The surface that this nanobody covered on its target, a TIGR02301 family protein from Bosea, was made of helices and the loops beside them, with small hydrophobic residues lying among polar and charged ones. All the structures here were computed, and every gain or loss in binding was a prediction, never a measurement.

The target sequence was: MRLAIVIAFALASPALAQTQTQQNVMTHIARVVALSNKCAALKPNNMILGILMRQHGINLERQPYSDFVVGKGGEYAREIAPLDTAAACAMGRKLYGKAGEKVPDLLRD

The starting nanobody was: QVQLVETGGGLVQPGGSLRLSCTASGFFFRFFSTTWYRQAPGKQRELVAVIDPFLGTTNYTDSVRGRFTISRDNTKNMVYLQMNSLKPEDTAVYYCNVRGSDSWGQGTQVTVSS

Folding the sequences together gives this model.
């Protein structure tokens, strides 16, 4: 029996691998950061962000987490660059404010 | 936790130059915009210059545009303010801050006088 060996376990590079869940969380962190940089009225909720990072094993002081957030942050910063400040603030509140549609309470007025 | 240290202030004659440095610790330095502020005695703290870490975009208050240059060194986690053509009205304590930080450093005094 020659099975085309299901390299279903195709090895991810262990030292640099990230789970899809970690990538999703870091994408939201990157968007929160980019929105905060464009809207001075909105500040990151550092306590909730810290909890999220610990829960998912994310350390933004280390790779690959740091570079992932920089890359996604830059992507999103380019996407929202055409918005004026008022529109960016409204978006930040809608997506990440106290009742935020994406992740509640990651941005505070 | 972000810790901010400003250095490079001093006494200089009108027309002179100084280079201020901002060193921050903590993971927010890499991801958040850095702003230089200044505060003269009896006045409110005012924005001087800002640099965005993702796009490298800079902006300046009108009174310093063309004379001051903000820049970053990502490998050293440092932000600089190059101040040229200094005037007596630039006399102030200069502070840097990172978007998302609730704390301030002690600042660095810049005095422009004959």
């Amino acid at each position: 029996m020659r099975l085309a060996i299901v390299i279903a376990f195709a090895l991810a590079s262990p030292a640099l691998a990230q789970t899809q869940t970690q990538q999703n969380v870091m994408t939201h962190i990157a968007r929160v950061v980019a929105l905060s940089n464009k809207c001075a009225a909105l500040k990151p909720n550092n306590m909730i962000l810290g909890i999220l990072m610990r829960q998912h094993g994310i350390n933004l002081e280390r790779q690959p987490y740091s570079d992932f957030v920089v890359g996604k942050g830059g992507e999103y910063a380019r996407e929202i660059a055409p918005l004026d400040t008022a529109a960016a603030c409204a978006m930040g509140r809608k997506l990440y404010g106290k009742a935020g549609e994406k992740v509640p309470d990651l941005l505070r007025d | 936790q972000v810790q901010l240290v400003e250095t490079g202030g001093g006494l200089v004659q009108p027309g002179g130059s100084l280079r201020l440095s901002c060193t921050a610790s903590g993971f927010f330095f890499r991801f958040f915009s850095t702003t230089w502020y200044r505060q003269a005695p009896g006045k409110q703290r005012e924005l001087v210059a800002v640099i965005d870490p993702f796009l490298g975009t800079t902006n300046y208050t009108d009174s310093v545009r063309g004379r001051f240059t903000i820049s970053r060194d990502n490998t050293k986690n440092m932000v600089y303010l190059q101040m040229n053509s200094l005037k007596p009205e630039d006399t102030a304590v200069y502070y840097c801050n990172v978007r998302g930080s609730d704390s301030w450093g002690q600042g660095t005094q810049v005095t422009v006088s004959s």

Residues were numbered straight along each chain, without an antibody scheme. In the nanobody's CDR1, F27, R30 and F31 covered the target between L60 and V70, while F32 and S33 sat around target V33, N37 and P44. CDR2 laid F54 and L55 against the helices, and CDR3 reached target S36, N37 and A40 through R99. A script made each variant from the best design so far, called the template, and each was compared with that template. All substitutions were in the nanobody.

The first variant, R30H with F32E, was predicted to be harmful. The arginine had formed a salt bridge with target D67, hydrogen-bonded to S66 and leaned on V70; histidine bonded to the target's L60 backbone instead. Glutamate only grazed target V33 and P44, nonpolar residues that probably suited the phenylalanine better, and the nanobody shifted.

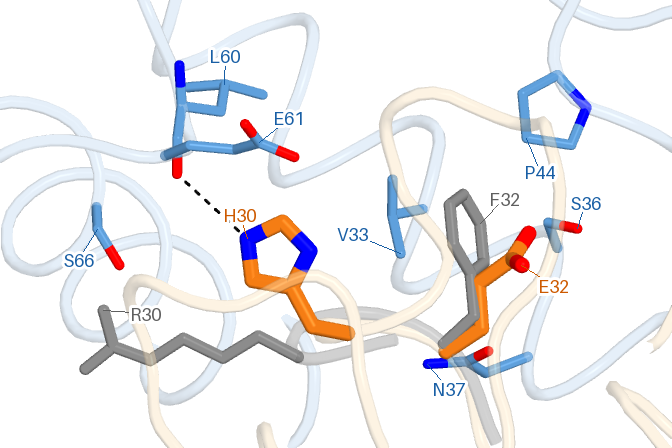
R30H and F32E are shown near target V33, P44, L60 and S66, with old side chains gray, new ones orange and target residues blue. These views use one predicted model apiece and draw its polar contacts as dashes; the text follows the consensus of the predictions, so the two can differ.

S33Q with R99Y was expected to hurt. Glutamine stayed on target N37, but tyrosine traded the arginine's hydrogen bonds to the target's S36 and N37 backbone for a bond to the backbone of A40. Farther off, nanobody R30 lost its salt bridge, which may have contributed.

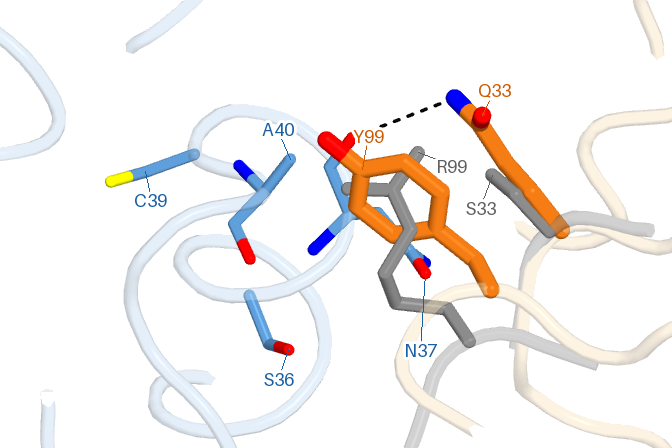
R99Y and S33Q are shown with target S36, N37, C39 and A40.

Next came F31D and L55F, a pair predicted to be severely damaging. F31 had nestled among target L60, S66, V69 and V70, and L55 had rested on target A77. The variant could not be placed reliably, so its contacts were unknown, though burying aspartate in that largely hydrophobic patch was a plausible cost.

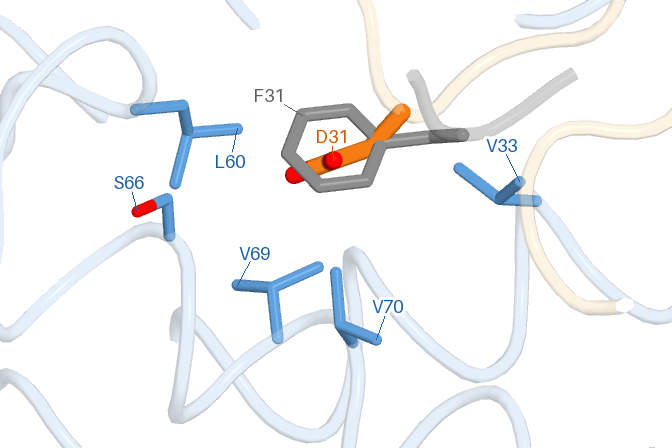
F31D is shown among target V33, L60, S66, V69 and V70.

Combining F28G with F32R was predicted to be harmful. Position 28 had no stable contact before or after. At position 32, arginine kept target P44 but let go of V33, which suggested that a flexible, charged chain covered this spot less well than a ring.

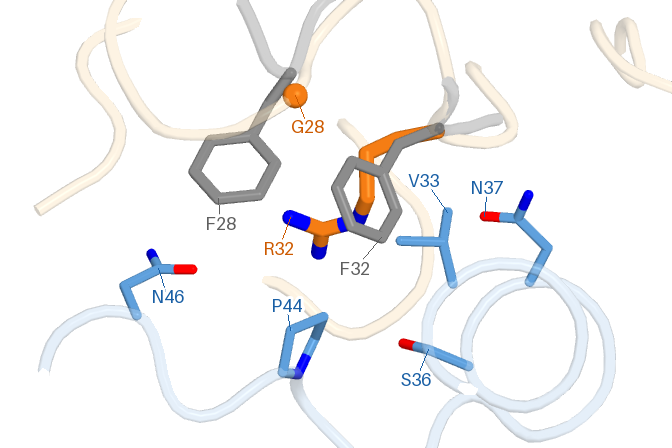
F32R and F28G appear with target V33, N37, P44 and N46.

A variant carrying F32I, F54S and R99S was expected to hurt badly. It altered all three binding loops, removing the ring on target V33 and P44, the ring over target G73 and G74, and the arginine bonded to target S36 and N37. No trustworthy complex emerged, perhaps because the smaller side chains left too little to hold it.

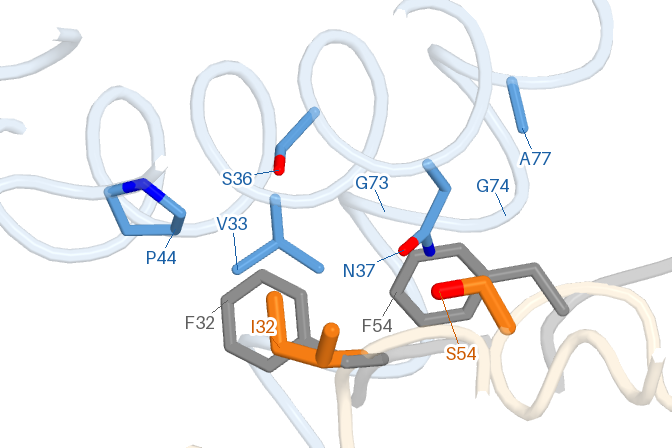
F54S and F32I are shown with target V33, P44, G73, G74 and A77.

D52E with G100K was predicted to be damaging. D52 had only brushed target N37, and G100 target P44 and N46. Neither longer side chain found a lasting partner, and nanobody R99 came off target A40. These small changes did not clearly explain the result.

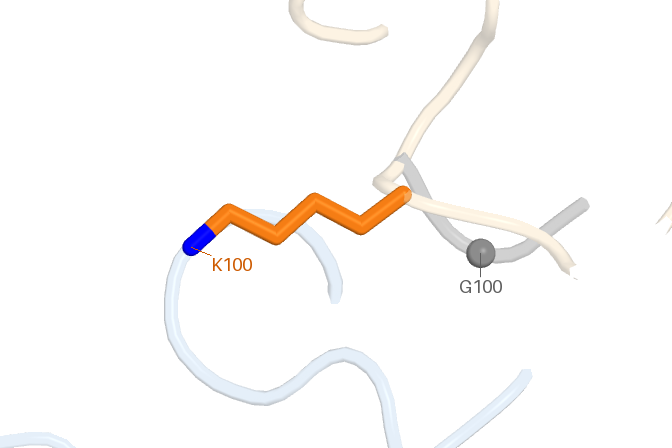
G100K is shown with the old nanobody laid onto the new pose and no target residue near enough to draw.

Together, F32W, R99H and S101N were predicted to be helpful, and this variant became the template. Tryptophan covered target V33 and P44 as phenylalanine had, with a broader ring. Histidine gave up target N37 but hydrogen-bonded to the S36 side chain and the S36 and L42 backbone, lying against A40 and K43. Position 101 stayed out of the interface. The histidine's fit to this loop was a likely reason, though no substitution was tested alone.

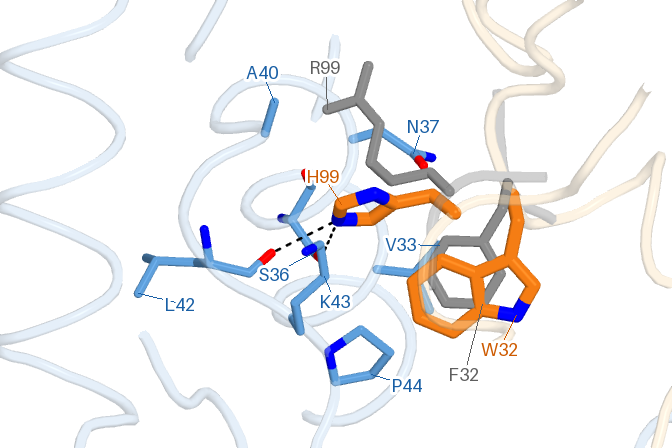
R99H and F32W are shown with target V33, S36, A40, L42, K43 and P44.

On that template, W32Y with H99M was predicted to be very harmful. There was no dependable structure to inspect. Tyrosine offered target V33 and P44 a smaller ring, and methionine presumably could not reproduce the histidine's hydrogen bonds to target S36 and L42.

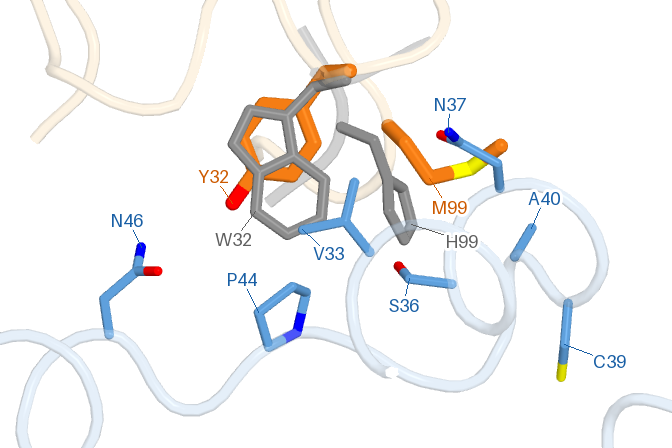
H99M and W32Y appear beside target V33, S36, A40 and P44.

The pairing of S33D and L55F was expected to hurt greatly. Aspartate kept the main-chain hydrogen bond to target N37 but lost the one made by serine's side chain. Phenylalanine lay on target A77 and R78 just as leucine had, while nanobody F54 lost touch with A77. An unwelcome charge or crowding between the rings could have been responsible.

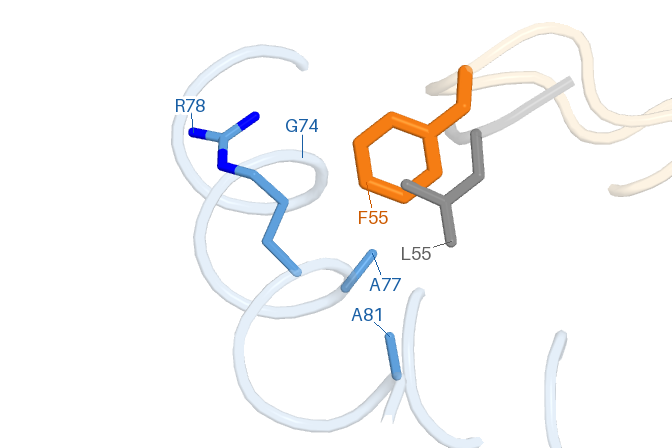
L55F is shown with target G74, A77, R78 and A81.

W32F, H99V and G100N were predicted to be highly damaging as a set. Phenylalanine still covered target V33 and P44, and asparagine gained contact with target P44 and a hydrogen bond to N46. Valine, however, hardly reached the target, and the loss of the histidine's bonds and packing seemed to outweigh those gains.

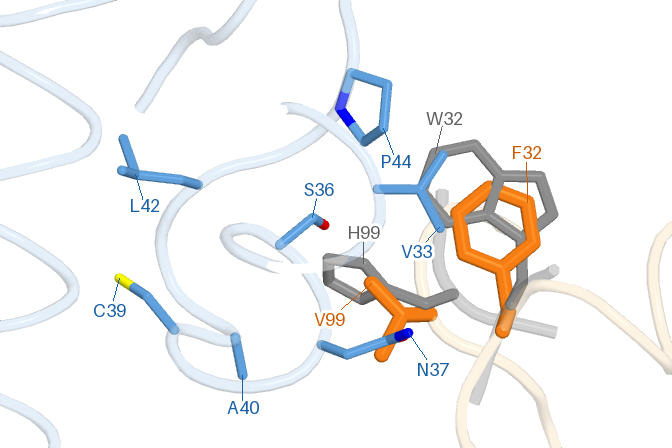
H99V and W32F are shown with target V33, S36, A40, L42 and P44.

Then came F28Y, R30F and F54L, which were expected to hurt severely. Position 28 remained free of the target, while phenylalanine at 30 gave up the arginine's hold on target S66, D67 and V70. Leucine at 54 kept target V33, A34 and G73 but lost V70, G74 and A77. A flat ring probably lay better on a helix face left open by glycines.

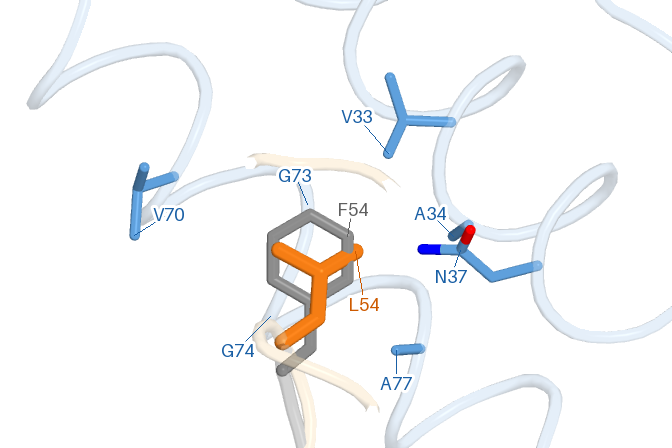
F54L is shown against target V33, A34, V70, G73, G74 and A77.

The combination of R30K, F31V and H99F was predicted to be very damaging. No reliable placement was found, leaving only chemistry as a guide. Lysine kept the charge that had paired with target D67, but valine offered less bulk to target L60, V69 and V70, and phenylalanine lacked the histidine's hydrogen-bonding nitrogens.

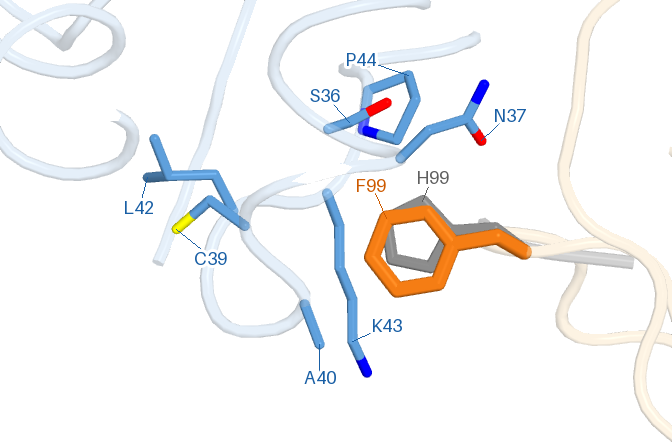
H99F appears with target S36, A40, L42 and K43.

F28M with S33N was predicted to be advantageous, and both were carried forward. Methionine, like the phenylalanine before it, made no persistent contact. Asparagine kept the main-chain bond and packing at target N37, and its side chain bonded to that residue's backbone, whereas serine's had bonded to its side chain. A short, neutral amide may have suited the site, but its share could not be separated from the methionine's.

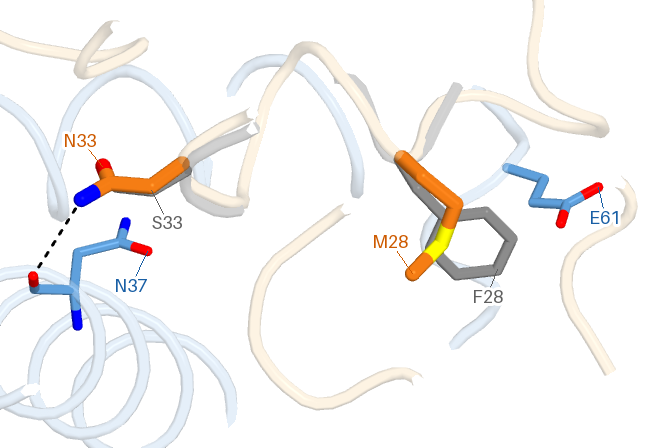
S33N and F28M are shown with target N37 and E61.

F27Q and D52N were together expected to help, and both joined the template. F27 had by then been lying against target E61 and S66; glutamine stayed on E61 and added a hydrogen bond through its own backbone. N52 just brushed target N37, where the aspartate had made no regular contact. The added bond or the removal of a charge might have accounted for the gain.

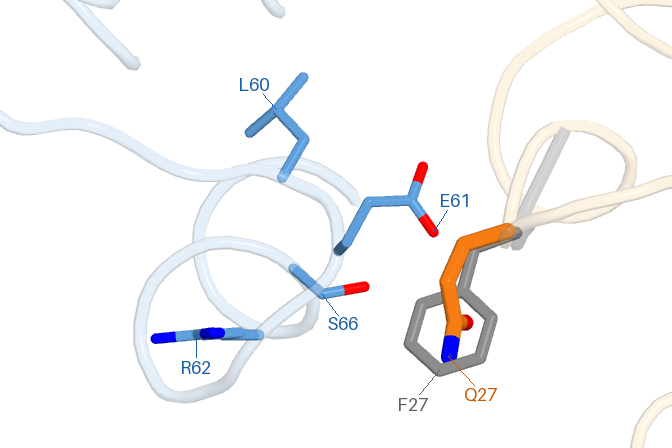
F27Q is shown beside target L60, E61, R62 and S66.

F31W with N33G was predicted to be extremely harmful, and the model gave no credible arrangement of the two proteins. Tryptophan may have been too large for the space among target L60, S66, V69 and V70, while glycine had no side chain to offer target N37.

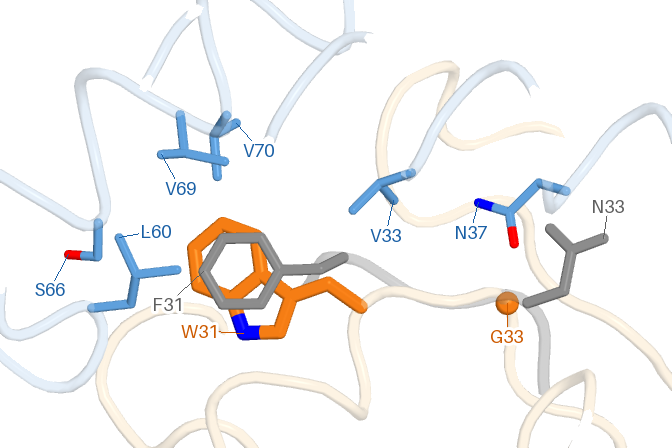
F31W and N33G appear with target N37, L60, S66, V69 and V70.

A variant with W32F, N33D and H99R was expected to hurt a great deal. Phenylalanine retained target V33 and P44, and aspartate still bonded to target N37. Arginine reached the N37 backbone but lost the histidine's bonds to target S36 and L42. The nanobody also moved, parting its R30 from target S66 and D67, so the cost apparently spread beyond the substituted sites.

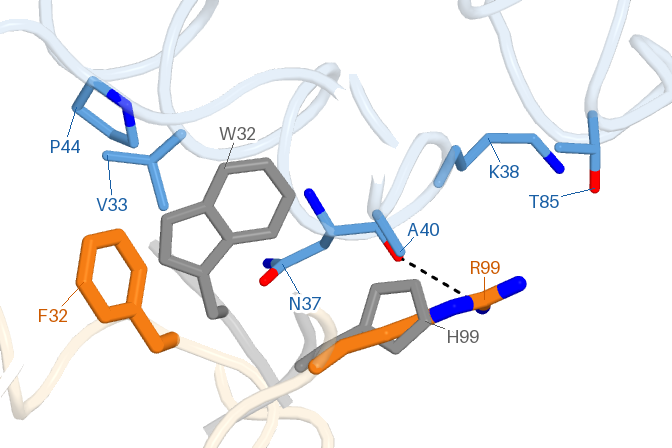
H99R and W32F are shown near target V33, N37, A40 and P44, with the old nanobody laid onto the new pose.

M28I, W32F and H99V were predicted to be severely damaging. Isoleucine joined the phenylalanine on target V33 and P44, but valine kept only target A40 from the histidine's contacts. The nanobody slid, and its R30 lost the bonds to target S66 and D67. Extra hydrophobic contact did not appear to make up for the missing polar bonds.

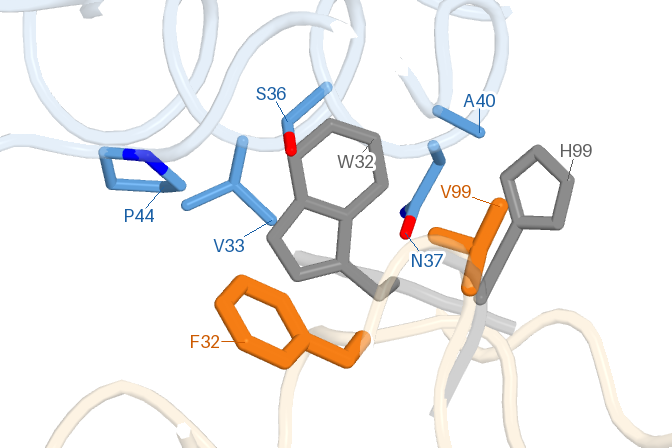
H99V and W32F are shown near target V33, S36, A40 and P44, with the old nanobody laid onto the new pose.

The best design overall therefore carried F27Q, F28M, F32W, S33N, D52N, R99H and S101N. It was predicted to bind far better than the starting nanobody, and its interface was modelled with confidence.

Its sequence was: QVQLVETGGGLVQPGGSLRLSCTASGQMFRFWNTTWYRQAPGKQRELVAVINPFLGTTNYTDSVRGRFTISRDNTKNMVYLQMNSLKPEDTAVYYCNVHGNDSWGQGTQVTVSS

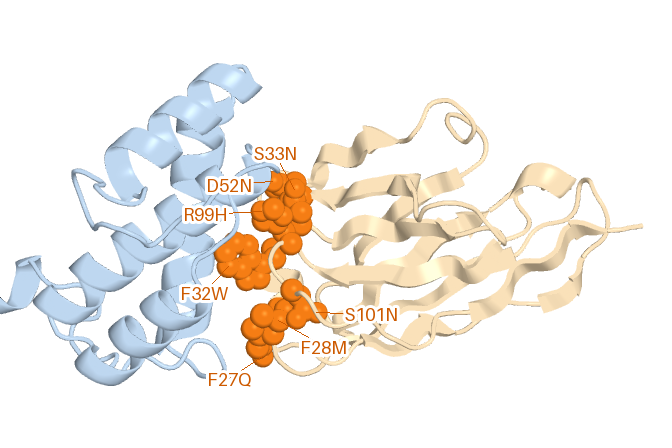
The whole final complex is shown with the target pale blue, the nanobody pale orange and the side chains that differ from the start as orange spheres.

For this target, the predictions favored aromatic rings on the nonpolar patches: nanobody F31 among target L60, V69 and V70, nanobody W32 over target V33 and P44, and nanobody F54 across target G73 and G74, with leucine beside it at 55. Around those rings they favored specific polar partners. These were arginine at 30 for target S66 and D67, a short neutral side chain such as asparagine at 33 for target N37, and histidine at 99 for target S36 and L42. The nanobody's rim positions 27, 28, 52 and 101 had room for change, accepting glutamine, methionine and asparagines, respectively.

The predictions went against variants that put a charge at nanobody positions 31, 32 or 33, resized the side chain at 31, shrank the one at 54, enlarged the one at 55, or gave up R30 or H99. Because the substitutions always came in groups, each of these preferences remained an inference from the combinations tried.